# Tuning a minibinder against a cyanobacterial fibrillin-domain protein

The target was a plastid lipid-associated protein/fibrillin conserved domain-containing protein from Cyanophyceae.

Target sequence: MTATLEFLDLDKNRPAPGELITQLLALEKSAKKERRVYGFEQLLGQWRLTFITGTKKAQKQAGNVLGKGRYLPGFVTVAIAYSEAPDNDPTAEWQKGTVLNSVKFGLLNLAVSGAIKFQAQKRLLAFDFTHITVKLGGIQLYDGDMRGGDEAAAKFHATPIGKLPFFSYFYVAEKAIAARGKGGGVALWTKLD

Starting binder sequence: DDEEEEILEAALEVIAAILDPKARTPRSRRAFRIVFPQYFAAGEDDDEAAEDLLRRLEEARRR

Here is the predicted structure of the unmutated complex.
Amino acid sequence: MTATLEFLDLDKNRPAPGELITQLLALEKSAKKERRVYGFEQLLGQWRLTFITGTKKAQKQAGNVLGKGRYLPGFVTVAIAYSEAPDNDPTAEWQKGTVLNSVKFGLLNLAVSGAIKFQAQKRLLAFDFTHITVKLGGIQLYDGDMRGGDEAAAKFHATPIGKLPFFSYFYVAEKAIAARGKGGGVALWTKLD
Amino acid sequence: DDEEEEILEAALEVIAAILDPKARTPRSRRAFRIVFPQYFAAGEDDDEAAEDLLRRLEEARRR
């Protein structure tokens, strides 16, 4: 039996931040105890960032072990989208894909993208950003490679996980995913249709 | 409200840093953390991650 997140409609009946953190920590503990494994295909698609806590560094500076989390406000959409690479080998230890990290605020649309790799046994997803776009009201203000375009992508796949930013996903369901970041913070995303 | 204004100001600072590396300021790092919070949750050192991202943007300049 898999523990599930007890949130119903985050627009109407969302839990207080402390209550949500308690549930997320319980889900993380349960996933580790049960040695849960998630398939790469379950992470594919678009996810809106709904709730996030501070990092270990921010928490130490504030004198807390785990900082107070917050819900993202409705006037901004922060999202992460995962796609499979065309040459992905589903039997490989590390599966390959791409990430799009986007922020929409009014007419502003900011996005960064790059490669990802995912290891199902440890539920680790690492990423790097090699491309950025900026749009205002549909007008493209910038669209270009970040340093290392193709070189950075090749280097990324050869780079050990400990030298990369990553999420450890401890809850993956049809409508929500949750992870602990390398920096120690916890994040919750909900599915975008 | 104050939160909406803060996010707007951070977004404009990020856009300025992207469009013109010479417009980058010490506040650019904080602005990136406000605008891309999930990226910084994934790293070990917010300050170094912000500096790496800004350096990449500066080097990606086409001119």

All structures and effects on binding described here came from computation rather than experiment.

## Helix 3 and its flanking loops

The binder mutant Ala42Met/Glu44Asp was predicted to bind more weakly than the starting sequence. Ala42 had nestled against target Phe127, Pro165, Phe166 and Phe167, and Glu44 against target Lys182. Methionine may have been too large, but the mutant could not be placed reliably on the target.

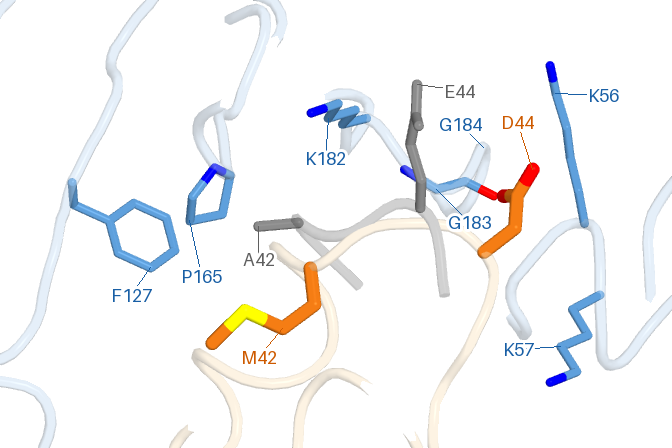
Ala42Met and Glu44Asp overlaid on the parent pose, with old side chains gray, new ones orange, and target residues, including Phe127, Pro165 and Lys182, blue. In every panel, a dashed line is a polar contact in that particular model; some don't hold up in repeat predictions, and the text doesn't count them.

With Phe36Asn and Gln38Leu, the modelled interaction got much weaker, and no dependable pose emerged. Phe36 had covered target Val103, Leu110 and Val112, while Gln38 had hydrogen-bonded to target Asn101, Trp189 and the Ala79 backbone. Asparagine offers little hydrophobic surface and a leucine side chain cannot hydrogen-bond, so either could have hurt.

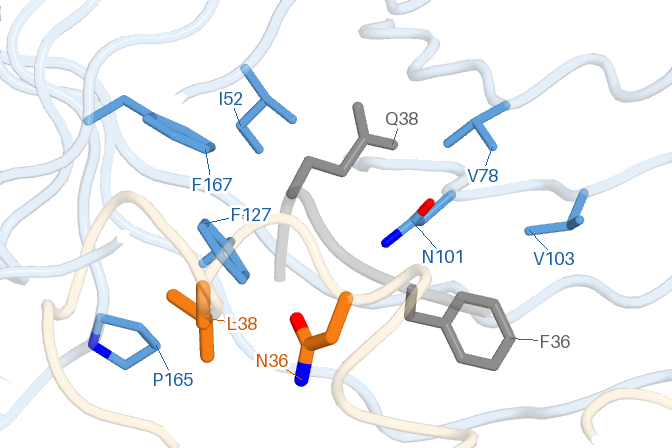
Gln38Leu and Phe36Asn overlaid on the parent pose, near target Asn101 and Val103.

Pro37Leu with Gln38Ser underperformed in silico, and its placement was uncertain. Pro37 had only grazed the target, so the likelier cause was serine being too short to reach Gln38's partners.

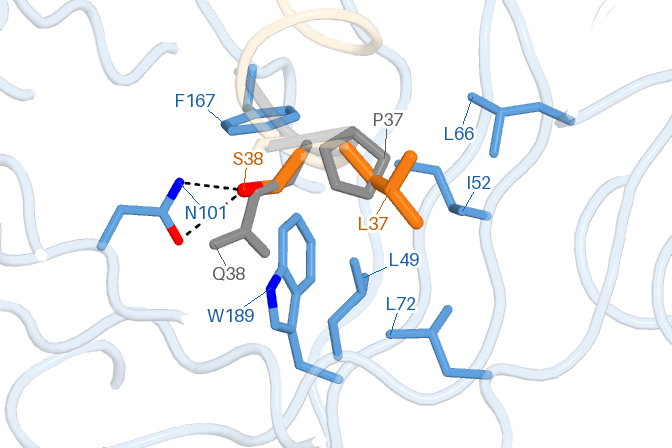
Gln38Ser and Pro37Leu beside target Leu49, Asn101 and Trp189.

## Helix 3 alongside helices 1 and 4

Ile18Tyr and Ala42Phe together were predicted to diminish binding greatly. Ile18 had rested on target Ile132, Val134 and Tyr142. Aromatic rings may have crowded that patch or Ala42's niche, though no trustworthy structure was available to show it.

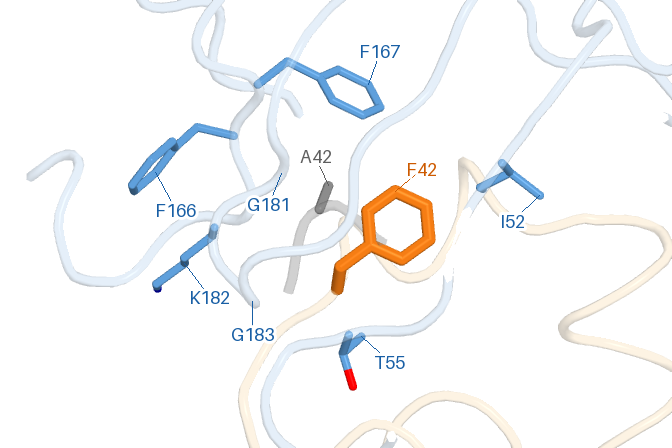
Ala42Phe among target Ile52, Phe166 and Phe167.

The Gln38His/Glu59Arg mutant was far less likely to bind, by the model, and had no settled pose. Histidine, although polar, probably could not reproduce glutamine's hydrogen-bond geometry. Arg59 may also have brought a positive charge near target Arg147.

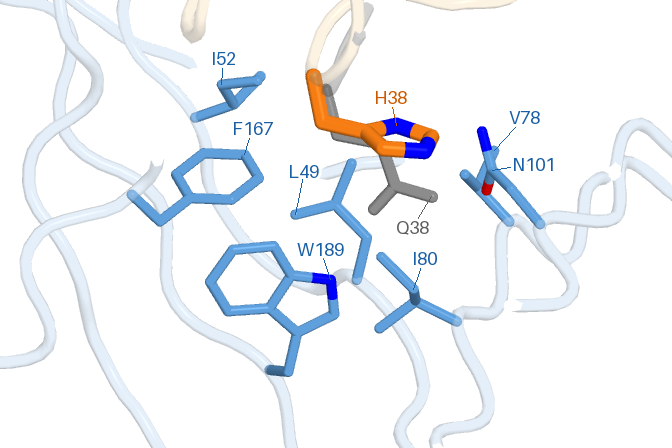
Gln38His beside target Ile80, Asn101 and Trp189.

Combining Ala11Gly, Ile18His, Asp45Leu and Glu59Asp made the modelled interaction much weaker and its geometry unclear. Glycine can loosen a helix, histidine is more polar than isoleucine, and leucine could not keep Asp45's salt bridge to target Lys57. No single cause could be separated out.

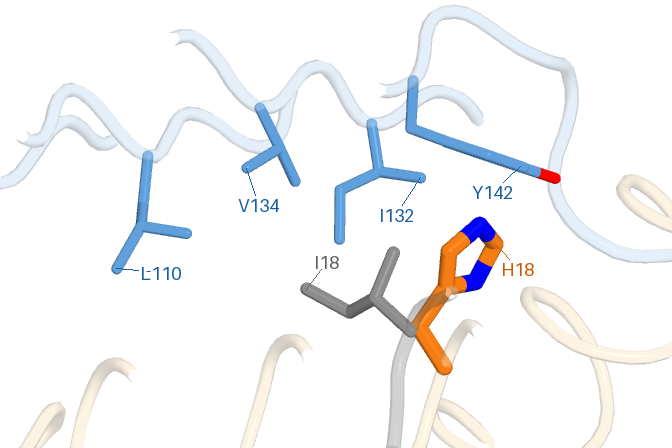
Ile18His overlaid on the parent pose, near target Ile132, Val134 and Tyr142.

Ile7Trp, Pro37Ile, Leu53Asp and Ala60His left predicted binding about the same and were not kept. Trp7 exchanged target Phe105 for Val76 and Val78, and Ile37 leaned on target Ile52. Asp53 traded target Met146 for a salt bridge with Arg147, while His60 hydrogen-bonded to the target's Gly148 backbone. Losses may have offset these gains, since binder Ala42 gave up some packing and binder Arg56 lost its salt bridge to target Asp128.

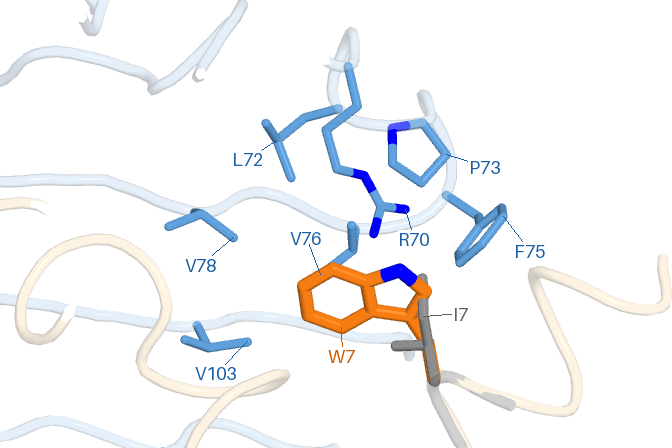
Ile7Trp beside target Phe75, Val76 and Val78.

Pro37Val with Asp45Asn underperformed heavily in silico, yielding no credible pose. Asparagine removed the charge that had paired with target Lys57, and valine may have disturbed the start of helix 3. Since isoleucine had been tolerated at position 37, suspicion fell more on Asp45Asn.

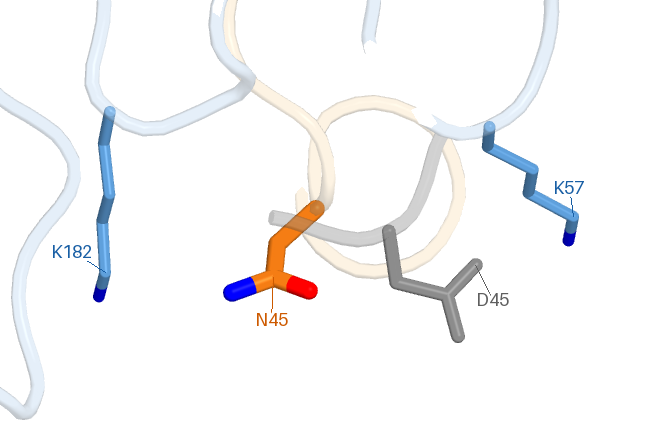
Asp45Asn overlaid on the parent pose, near target Lys57 and Lys182.

Ile7Val with Ile15Val was predicted to bind more tightly and became the parent sequence. Each helix 1 side chain shrank by one carbon but stayed branched and hydrophobic. Val7 still touched target Phe75 and Phe105, and Val15 kept target Leu108 and Val134 while losing Leu110. These contacts did not explain the gain.

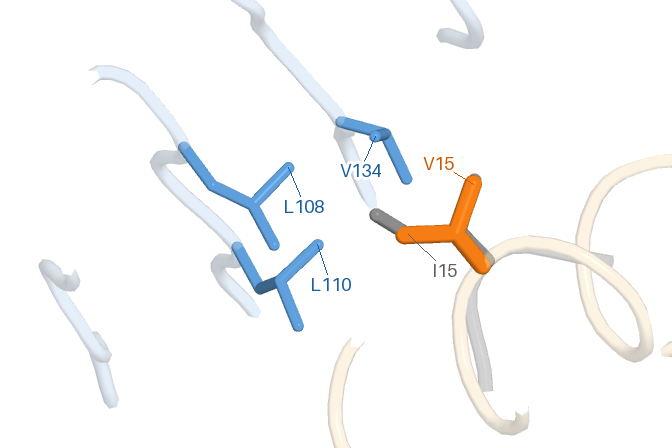
Ile15Val beside target Leu108, Leu110 and Val134.

Adding Pro37Leu and Glu59Met was predicted to diminish binding sharply. In the new parent, Pro37 lay against target Leu49 and Val78, and Glu59 formed a salt bridge with target Arg147. Methionine could not preserve that pairing and leucine may have fitted poorly, but the mutant's position was too uncertain to tell.

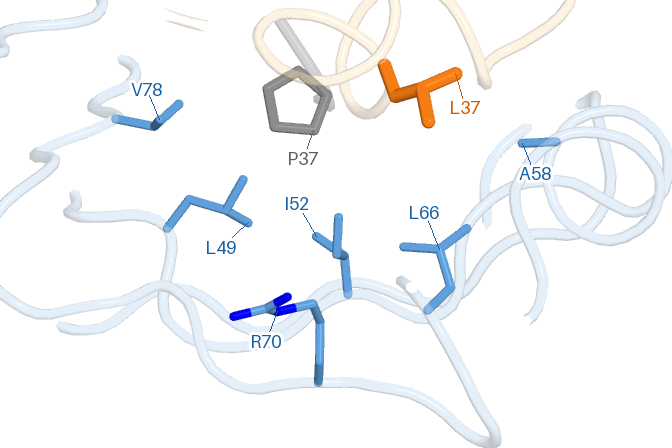
Pro37Leu among target Leu49, Ile52 and Val78.

## The target surface around helix 3

Ala41Leu and Gly43Val were predicted to boost binding greatly, and both entered the parent sequence. Ala41 had touched target Ile52 and Phe167. Leucine kept these, reached Gly185, Val186 and Ala187, and formed backbone hydrogen bonds with target Lys182 and Gly183. Val43 retained its backbone bond to target Gly183 and met target Pro165, as did binder Tyr39. The pair probably filled unused space with hydrophobic surface, although neither was tested alone.

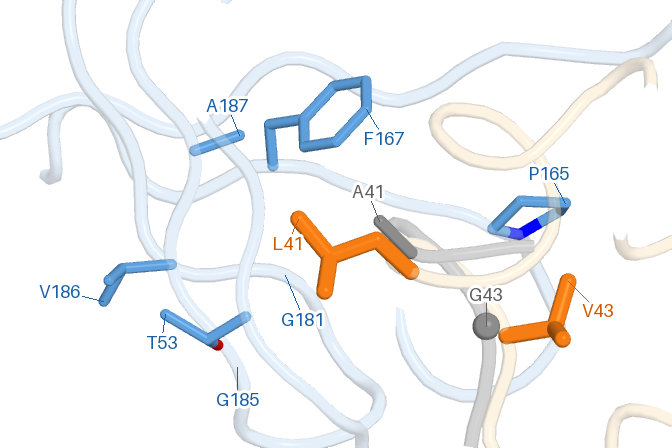
Ala41Leu and Gly43Val beside target Pro165, Phe167 and Val186.

A mutant carrying Phe36Tyr, Pro37Tyr, Gln38His and Ala42Phe was predicted to bind far more weakly, and no reliable complex emerged. It repeated two mutations from earlier unfavorable combinations, again suggesting that the predictions preferred glutamine at position 38 and a small residue at 42.

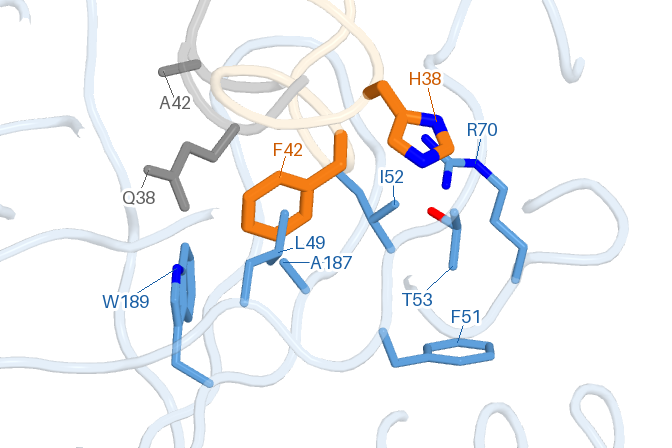
Ala42Phe and Gln38His overlaid on the parent pose, near target Leu49, Ile52 and Trp189.

## Helix 4 and the target's Ile132 to Arg147 region

The modelled interaction became much weaker with Ile18Arg and Leu57Met. Arg18 hydrogen-bonded to target Tyr142 but abandoned Ile132 and Val134, while Met57 shifted from target Met146 to Ile132. Binder Leu19 and Phe36 also lost packing. A charged side chain probably suited this hydrophobic patch poorly, despite its new hydrogen bond.

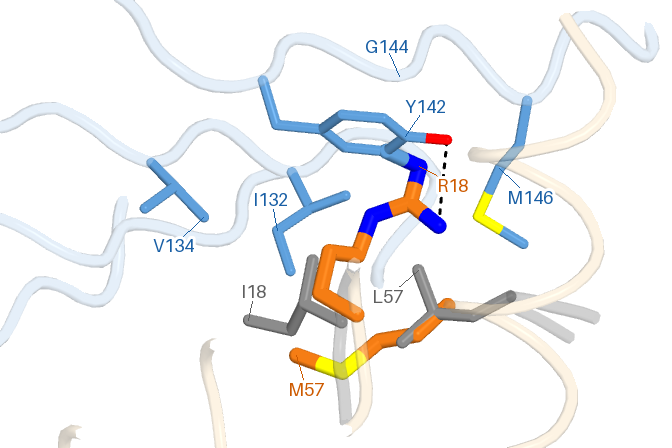
Ile18Arg and Leu57Met beside target Ile132, Tyr142 and Met146.

Glu3Ser, Val35His, Leu53Arg and Leu57Phe made the design much less likely to bind, by the model. Glu3 had contacted target Pro73 and Phe75, Val35 target Val103, and Leu57 target Met146, which Leu53 only brushed. Added bulk or polarity at these nonpolar contacts may have hurt, but the pose remained unresolved.

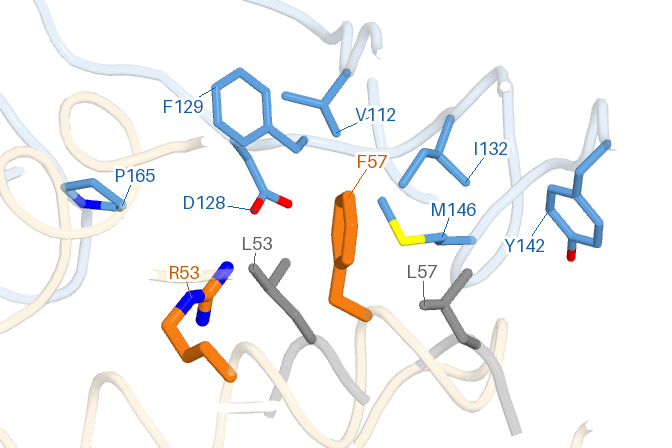
Leu57Phe and Leu53Arg overlaid on the parent pose, near target Ile132 and Met146.

Glu3Asp with Arg56Glu roughly matched the parent in silico and was not carried forward. Asp3 kept target Phe75 but lost Pro73. Arg56 had bonded to target Asp128 and the Phe129 backbone while sitting near the like-charged Arg147. Glu56 paired with Arg147 instead, displacing binder Asp52 in what seemed an even trade.

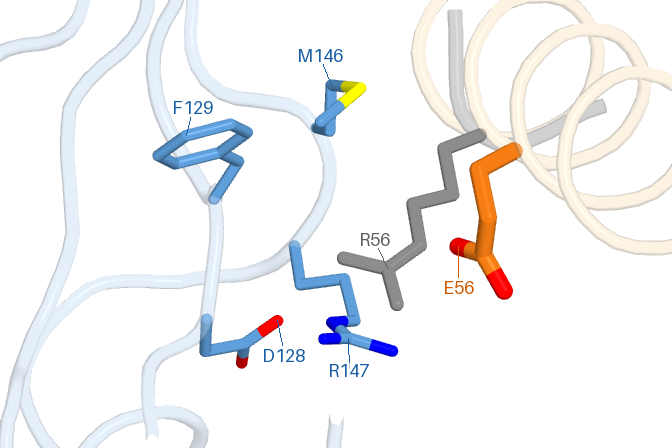
Arg56Glu beside target Asp128, Phe129 and Arg147.

## Helix 3 and the surrounding contacts

Gln38Met, Tyr39Gln, Leu41Ser and Val43Leu together underperformed by a wide margin in silico. Met38 touched target Asn101 and Trp189 without hydrogen-bonding to them. Gln39 bonded to Asn101 but lost target Phe127 and Pro165. Ser41 kept the backbone bonds but none of leucine's packing, whereas Leu43 behaved like valine. Backbone bonds apparently could not compensate for the lost side-chain contacts.

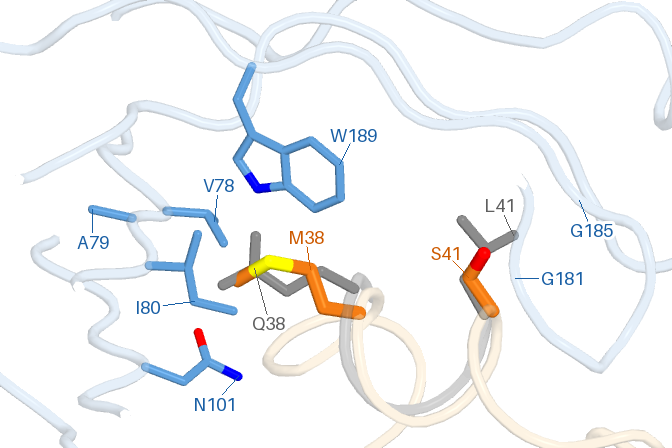
Leu41Ser and Gln38Met among target Asn101, Gly185 and Trp189.

Ile18Val, Ala23Ser, Asp46Glu and Ala60Ser together outperformed the parent in silico and were kept. Val18 preserved the contacts with target Ile132, Val134 and Tyr142, and Ser23 made no lasting contact. The longer Glu46 reached target Thr55. Ser60 hydrogen-bonded to target Tyr142, and neighboring binder Arg61 gained a backbone bond with target Asp145. Better anchoring of the binder's tail may have helped, but no mutation was isolated.

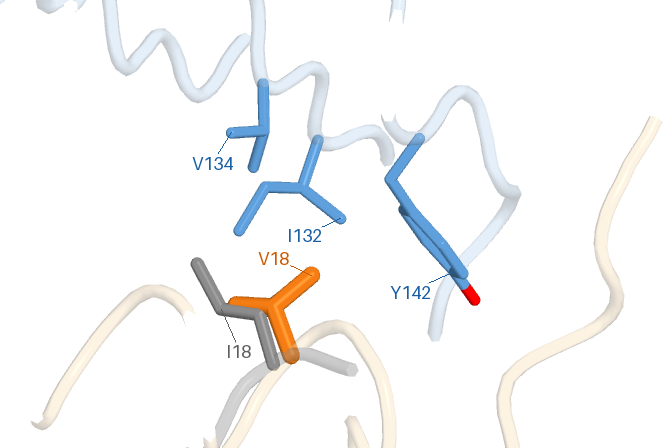
Ile18Val beside target Ile132, Val134 and Tyr142.

## The whole interface

The best design carried Ile7Val, Ile15Val, Ile18Val, Ala23Ser, Ala41Leu, Gly43Val, Asp46Glu and Ala60Ser. It was predicted to bind far more tightly than the starting sequence, through a confidently modelled interface.

Final binder sequence: DDEEEEVLEAALEVVAAVLDPKSRTPRSRRAFRIVFPQYFLAVEDEDEAAEDLLRRLEESRRR

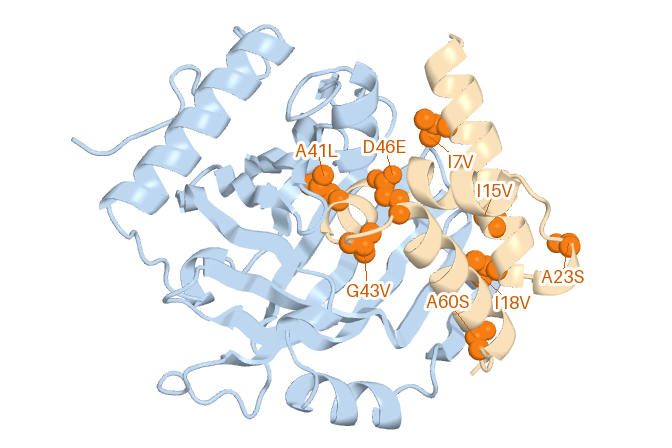
The final complex, with the target pale blue, the binder pale orange and the mutated side chains as orange spheres.

The predictions favored a binder anchored through helix 3, with glutamine at 38 to hydrogen-bond with target Asn101 and Trp189, tyrosine at 39 against target Phe127 and Phe129, and a small alanine at 42. Leucine at 41 with valine at 43 gave the largest predicted gain. On helix 1, compact hydrophobic residues were favored at 7, 15 and 18. The best design also kept nonpolar Val35, Phe36 and Leu57, and an acidic Asp45 facing target Lys57, while positions 53, 56 and 60 tolerated some changes in chemistry.

The changes to avoid, each seen only in combination with others, were replacing Gln38, enlarging Ala42, shrinking Leu41 to serine, neutralizing Asp45, and putting aromatic or charged residues at position 18.